# Tuning a helical minibinder against an ABM domain protein

The starting design is a 71-residue minibinder that lays its second helix along a helical surface of the target, an ABM domain-containing protein from Verrucomicrobiae. All structures and effects described here come from computational assessment of the interface, not from experiment.

Target sequence: MFAVVVTIKAVSGKADDMIKALENNARHSRQEESCLKWEWSRHVDDPDKFAIYELYTDREAFLAHKASEHFAHWVEESTPCIEEKVAGQYDVTDPDVR

Starting design: DKEIEKALKDLEENIPNISGEEVYHYIYVFNMARVKKEDELAKRIIKVLKSVKDEKSLKLVEEVDKNYSPQ

Modelled complex:
Amino acid sequence: MFAVVVTIKAVSGKADDMIKALENNARHSRQEESCLKWEWSRHVDDPDKFAIYELYTDREAFLAHKASEHFAHWVEESTPCIEEKVAGQYDVTDPDVR
Amino acid sequence: DKEIEKALKDLEENIPNISGEEVYHYIYVFNMARVKKEDELAKRIIKVLKSVKDEKSLKLVEEVDKNYSPQ
């Protein structure tokens, strides 16, 4: 399995627009057969900070996700809302991943 | 813009022998060109992608092109 972990700091005043983009991406991503998880969360202390956990069957599934039309819409909708974004890609080595 | 042009140059140098993961990457680049309103670069990327040898990849590229070019 292949995991992606993202943290985002939203532009001040854009958190509601960021949430709309996150909800749309989550809904479409969960319909992808090879997207096993797509989950977003809000930071406990900073309402403009978000985390995303993505889980795919393999790296190719993640690349196909990035090639999708709904991902292009995600980029278009989210980019004006992002002050800072950090993303990491991981091979899942835990044999008991749920 | 400069990253998209570099990716297009890399694509032109490696076509027609790109496959699976590479095709997805270049479709992503095509979509980023569309989002940035770089329509000429987007057109060039999709046109070059149509030269891919792999039949499964070509079918995917043609489907993407059809959805982009209804106008």

At one end of the binder's helix, Glu21 forms a salt bridge with target Arg59 while lying near the like-charged Glu60. Binder residues Tyr24, Ile27, Tyr28, Met32 and Val35 cover a strip of the target from Glu60 to Glu76. Binder Asn31 hydrogen-bonds to the backbone of target Ala67, and binder Arg34 pairs with target Glu69.

Each candidate carries substitutions in the binder and is compared with the baseline, the best design so far.

## Tyrosine in place of Val35

Val35 rests against target Ala72 and Glu76. With tyrosine there, predicted affinity falls sharply, and the binder cannot be placed reliably on the target. The ring probably needs more room than this site offers.

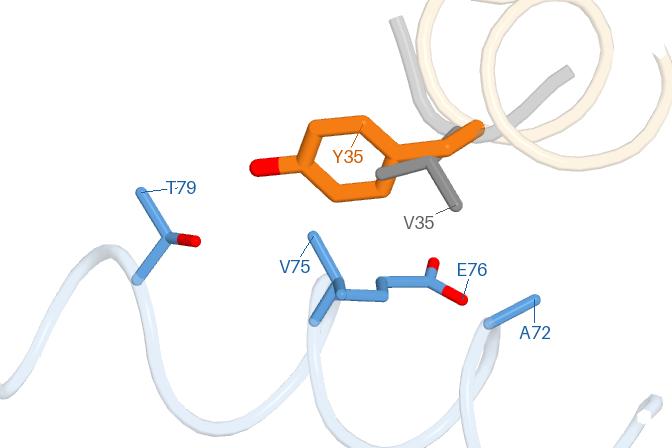
Tyrosine (orange) in place of Val35 (gray), with target Ala72, Val75, Glu76 and Thr79 in blue. The close-ups each come from a single predicted structure, whose polar contacts are dashed; the text goes by what most predictions agree on, which may be fewer bonds.

## Phenylalanine, tryptophan and methionine in place of Tyr24, Tyr28 and Arg34

Tyr24 touches target Glu60, Leu63, Ala64 and Ala67, Tyr28 meets target Lys66 and Phe71, and Arg34 pairs with target Glu69. The combination is predicted to weaken binding greatly, and no dependable complex emerges. Losing the salt bridge or enlarging a ring could be responsible, but the effects cannot be separated.

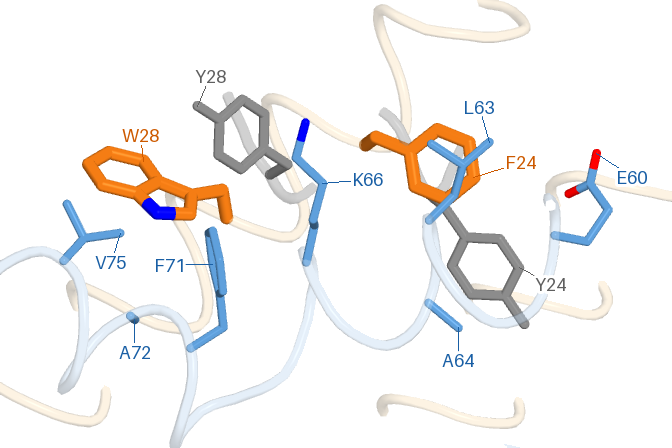
Phenylalanine and tryptophan in place of Tyr24 and Tyr28, with target residues including Glu60, Leu63, Lys66 and Phe71.

## Proline in place of Val35

This candidate again replaces the valine facing target Ala72 and Glu76. Predicted binding is much weaker, with no well-defined bound arrangement. Proline lacks a backbone amide hydrogen and probably distorts the helix that carries the interface.

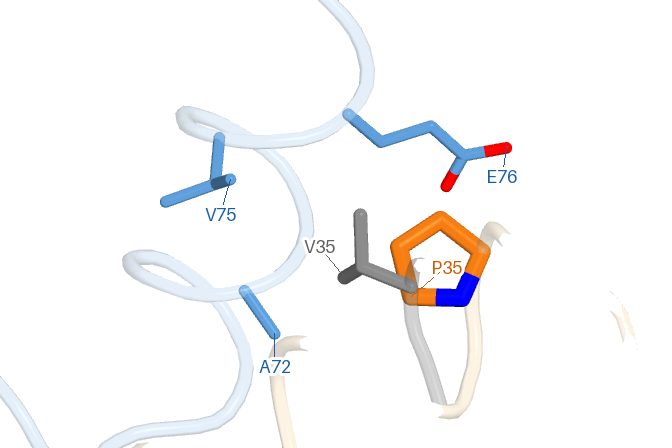
Proline in place of Val35, beside target Ala72, Val75 and Glu76.

## Valine and aspartate in place of Ile27 and Val35

Ile27 sits on target Ala67, and Val35 on target Ala72 and Glu76. The candidate underperforms severely in silico, and its position on the target is uncertain. Aspartate may repel target Glu76, and the shorter valine may lose packing, although neither is tested alone.

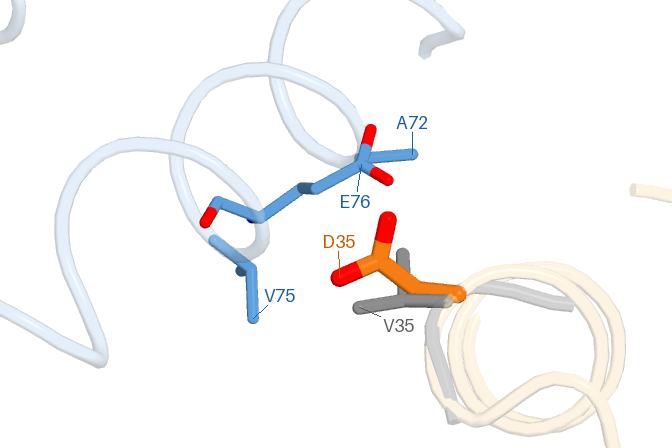
Aspartate in place of Val35, overlaid on the earlier design's pose near target Ala72, Val75 and Glu76.

## Tyrosine in place of Asp39

Asp39, in the binder's third helix, makes no lasting contact with the target. Predicted affinity rises with tyrosine, and this candidate becomes the baseline.

Tyr39 has no consistent target partner either, but the interface shifts. Tyr24 gains a hydrogen bond to target Glu60, Asn31 gains one to the backbone of target Ser68, and Val35 reaches target His73. Glu21 loses its close approach to target Glu60, and Tyr28 leaves target Lys66. The benefit appears indirect, perhaps through a reseating of the second helix.

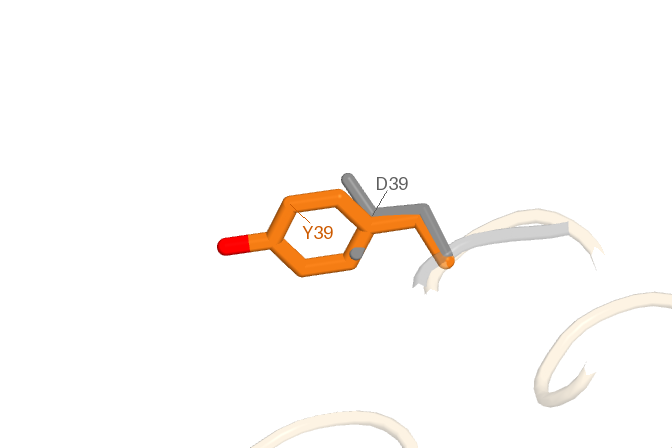
Tyrosine in place of Asp39, with the old binder overlaid on the new pose and no target residue near enough to draw.

## Arginine in place of Lys36

In the baseline, Lys36 forms a salt bridge with target Glu76. Predicted affinity is essentially unchanged by arginine, so lysine stays. The bridge survives, although Asn31 loses its bond to target Ser68. Either positive side chain seems adequate.

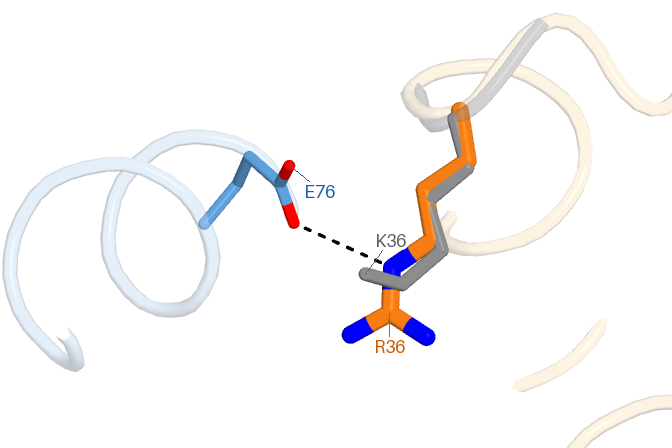
Arginine in place of Lys36, beside target Glu76.

## Leucine and isoleucine in place of Tyr24 and Met32

Tyr24 hydrogen-bonds to target Glu60 and covers target Leu63, Ala64 and Ala67, while Met32 spans target Ala72 and Val75. Predicted binding is weaker with the pair replaced.

Leu24 retains only target Leu63 and Ala64, and Ile32 only target Val75. Among other shifts, Lys36 loses its salt bridge and Glu21 again approaches target Glu60. The branched replacements probably lack the reach of the originals, and leucine cannot supply the hydrogen bond.

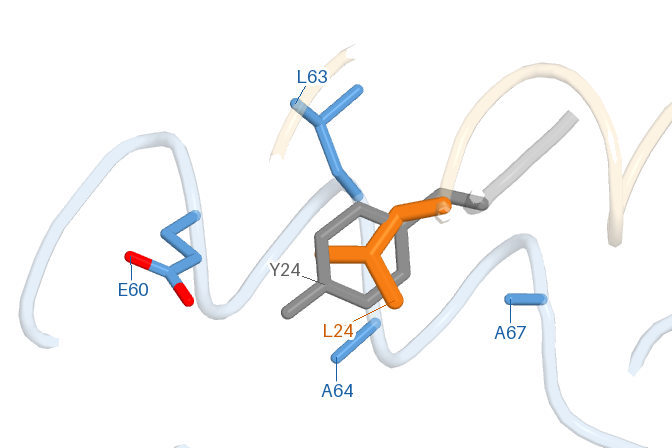
Leucine in place of Tyr24, with target Glu60, Leu63, Ala64 and Ala67.

## Asparagine and tyrosine in place of Tyr24 and Arg34

These substitutions alter the ring bonded to target Glu60 and the charge paired with target Glu69. Predicted affinity is far lower, and no trustworthy binding geometry remains. Asparagine offers little nonpolar surface and tyrosine no positive charge, so both ends of the helix may lose their hold.

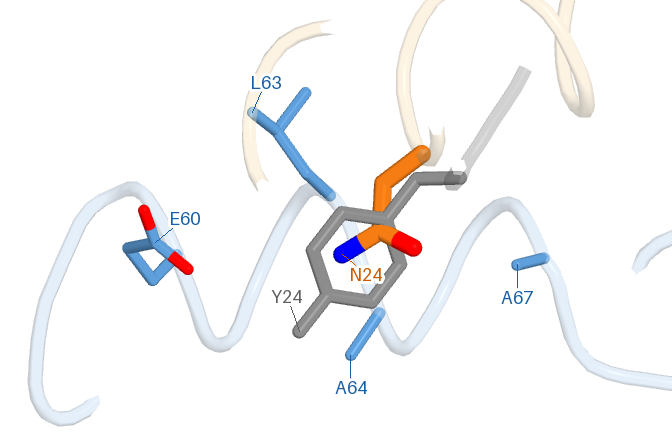
Asparagine in place of Tyr24, with target Glu60, Leu63, Ala64 and Ala67.

## Phenylalanine, leucine and isoleucine in place of Asn14, Tyr24 and Met32

Asn14, in the first helix, has no regular target contact, whereas Tyr24 covers the patch around target Leu63 and Met32 meets target Ala72 and Val75. Predicted affinity falls steeply.

Leu24 and Ile32 show the same reduced contacts as before, and Phe14 does not engage the target. Since the pair alone costs less, phenylalanine seems to add a penalty, which the contacts do not explain.

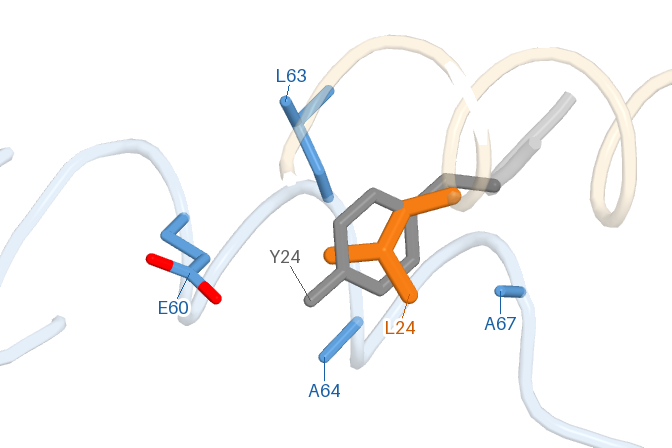
Leucine in place of Tyr24 in this candidate, near target Glu60, Leu63, Ala64 and Ala67.

## Proline, aspartate and alanine in place of Lys2, Glu62 and Val64

None of these binder residues, in the first and fourth helices, consistently touches the target. The candidate performs on a par with the baseline in silico and is not retained. The new residues also stay out of the interface. Binder Tyr68 loses contact with target Glu69, apparently at little cost.

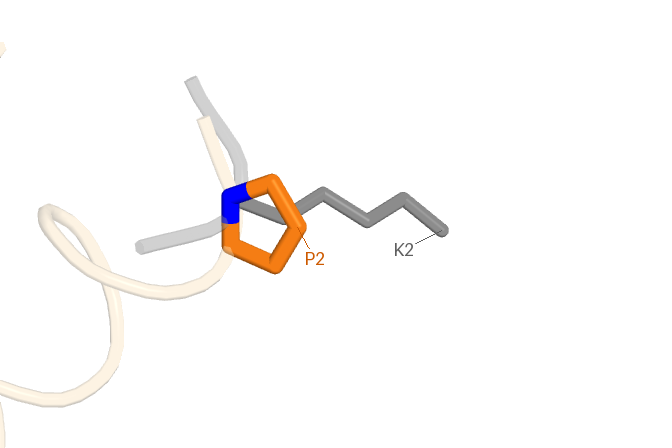
Proline in place of Lys2, with no target residue near enough to draw.

## Glutamine and lysine in place of Asn31 and Asn67

Asn31 hydrogen-bonds to the target backbone at Ala67 and Ser68 and touches target Glu69; binder Asn67 has no stable target contact. The pair is predicted to strengthen binding, and both substitutions enter the baseline.

Gln31 keeps the bond to target Ala67 and lies against target Ser68 and Glu69, while Tyr24 slips off target Ala67. Binder Lys67 finds no steady partner. Glutamine may fit better, or added positive charge may suit this acidic surface; neither can be credited alone.

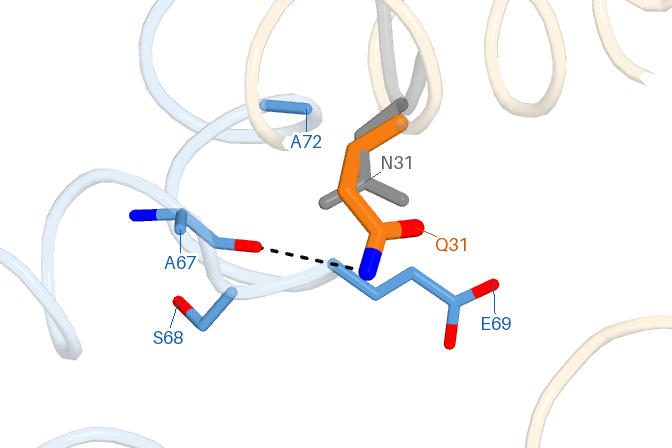
Glutamine in place of Asn31, with target Ala67, Ser68, Glu69 and Ala72.

## Glutamate in place of Arg34, leucines in place of Val35 and Tyr68

Binder Arg34 and Tyr68 both contact target Glu69, and Val35 meets target Ala72, His73 and Glu76. Predicted binding is far weaker, and the complex cannot be modelled with confidence. Turning a salt bridge into repulsion is a likely cause, though either leucine may contribute.

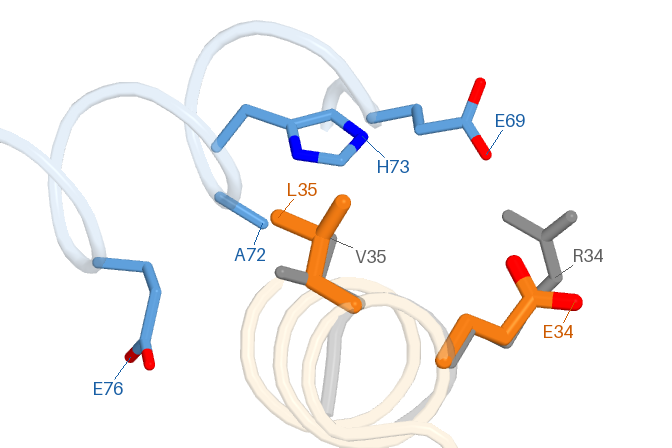
Glutamate and leucine in place of Arg34 and Val35, overlaid on the earlier design's pose with target Glu69, Ala72, His73 and Glu76.

## Leucine in place of Tyr28

Tyr28 lies against target Phe71. With leucine, predicted affinity is lower. Leu28 still touches that ring and even adds target Ala72, which suggests that a flat aromatic face matters more here than an extra neighbour.

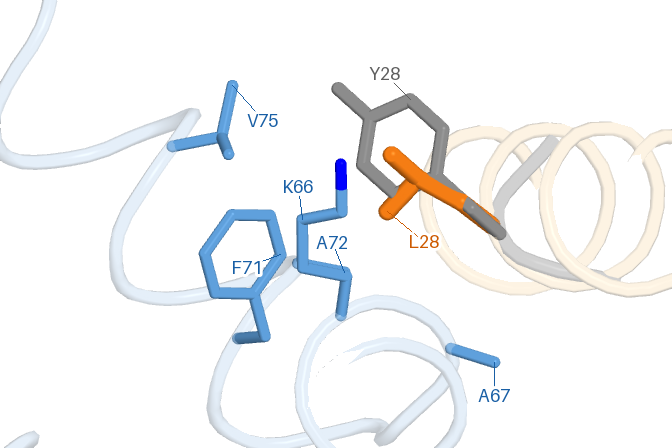
Leucine in place of Tyr28, with target Lys66, Ala67, Phe71, Ala72 and Val75.

## Proline, phenylalanine and glycine in place of Lys2, Tyr28 and Ser69

Of these binder residues, only Tyr28 regularly contacts the target, at Phe71. The candidate outperforms the baseline in silico, and all three substitutions carry forward.

Phe28 touches target Val75 as well as Phe71, while binder Pro2 and Gly69 remain outside the interface. Keeping the ring without its hydroxyl plausibly suits this nonpolar patch, but that change is not isolated.

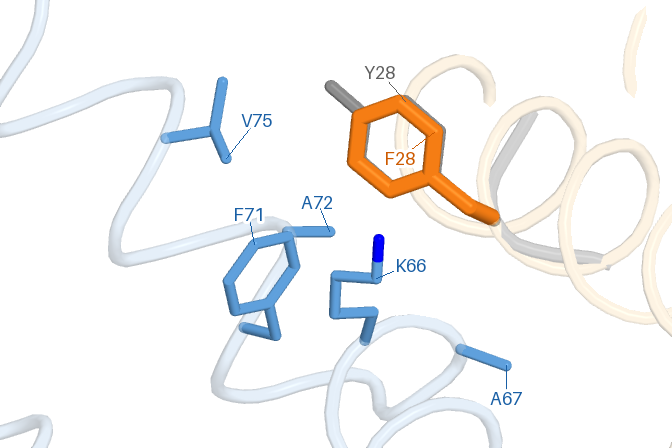
Phenylalanine in place of Tyr28, with target Lys66, Ala67, Phe71, Ala72 and Val75.

## Phenylalanine and leucine in place of Met32 and Val35

Met32 covers target Ala72 and Val75, and Val35 meets target Ala72, His73 and Glu76. Predicted affinity falls. Leu35 keeps valine's partners, but Phe32 touches only target Glu76, against which Lys36 no longer packs. Exchanging nonpolar partners for a charged one may explain the loss, despite new contacts from Tyr24 and Phe28.

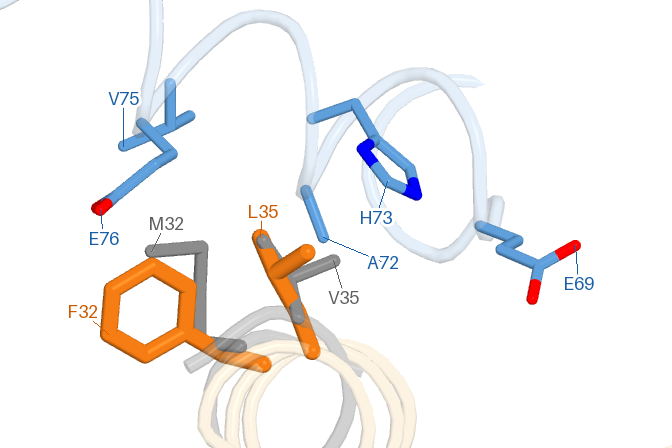
Phenylalanine and leucine in place of Met32 and Val35, with target Glu69, Ala72, His73, Val75 and Glu76.

## Arginine and alanine in place of Glu21 and Arg34

Glu21 pairs with target Arg59 and touches target Leu63, while Arg34 pairs with target Glu69. The substitutions are predicted to weaken binding drastically, leaving no credible docked structure. Removing both salt bridges and setting a positive charge opposite target Arg59 is the probable reason.

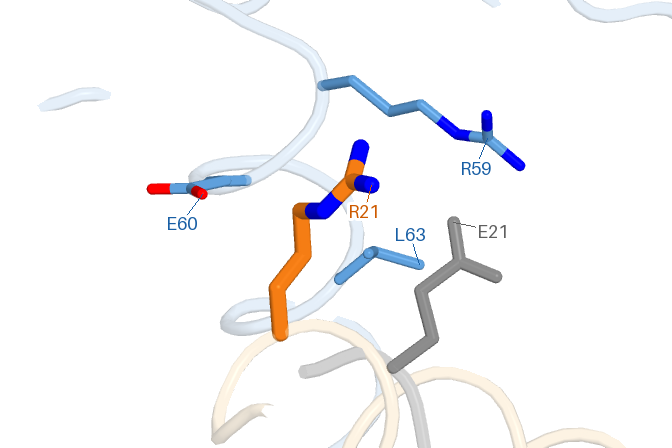
Arginine in place of Glu21, with target Arg59, Glu60 and Leu63.

## The resulting design

The best design overall carries proline in place of Lys2, phenylalanine in place of Tyr28, glutamine in place of Asn31, tyrosine in place of Asp39, lysine in place of Asn67 and glycine in place of Ser69. Its predicted affinity is much higher than that of the starting design, and its interface is modelled with confidence.

Final design: DPEIEKALKDLEENIPNISGEEVYHYIFVFQMARVKKEYELAKRIIKVLKSVKDEKSLKLVEEVDKKYGPQ

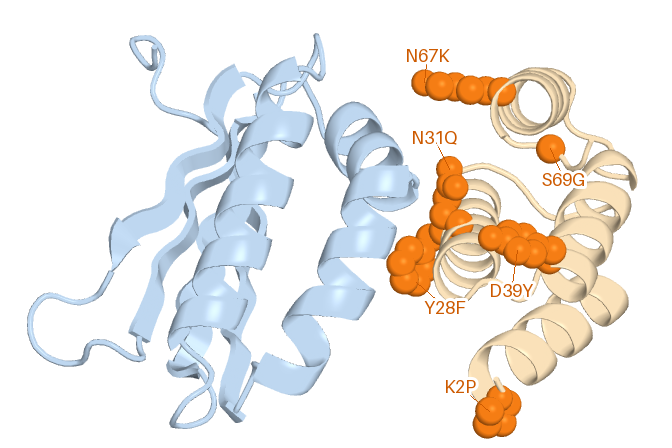
The final complex, with the target pale blue, the binder pale orange and side chains that differ from the start as orange spheres.

## What this target wants from a binder

The predictions favor a helix with a largely nonpolar stripe: tyrosine at binder position 24 to cover target Leu63 and Ala64 and bond to Glu60, isoleucine at 27 over target Ala67, and phenylalanine at 28 against target Phe71 and Val75. Flexible methionine at 32 and compact valine at 35 flank target Ala72, while an amide at 31 bonds to the target backbone.

Complementary charges border the stripe. Binder Glu21 faces target Arg59, and binder Arg34, Lys36 and Lys56 face target Glu69, Glu76 and Glu60, respectively. Tyrosine at binder position 39 also helps, apparently indirectly.

The predictions disfavor tyrosine or proline at binder position 35 and leucine at 28. Less certainly, since the evidence comes from combined substitutions, they argue against losing the ring at 24, replacing methionine at 32, or removing or reversing the charges at 21 and 34.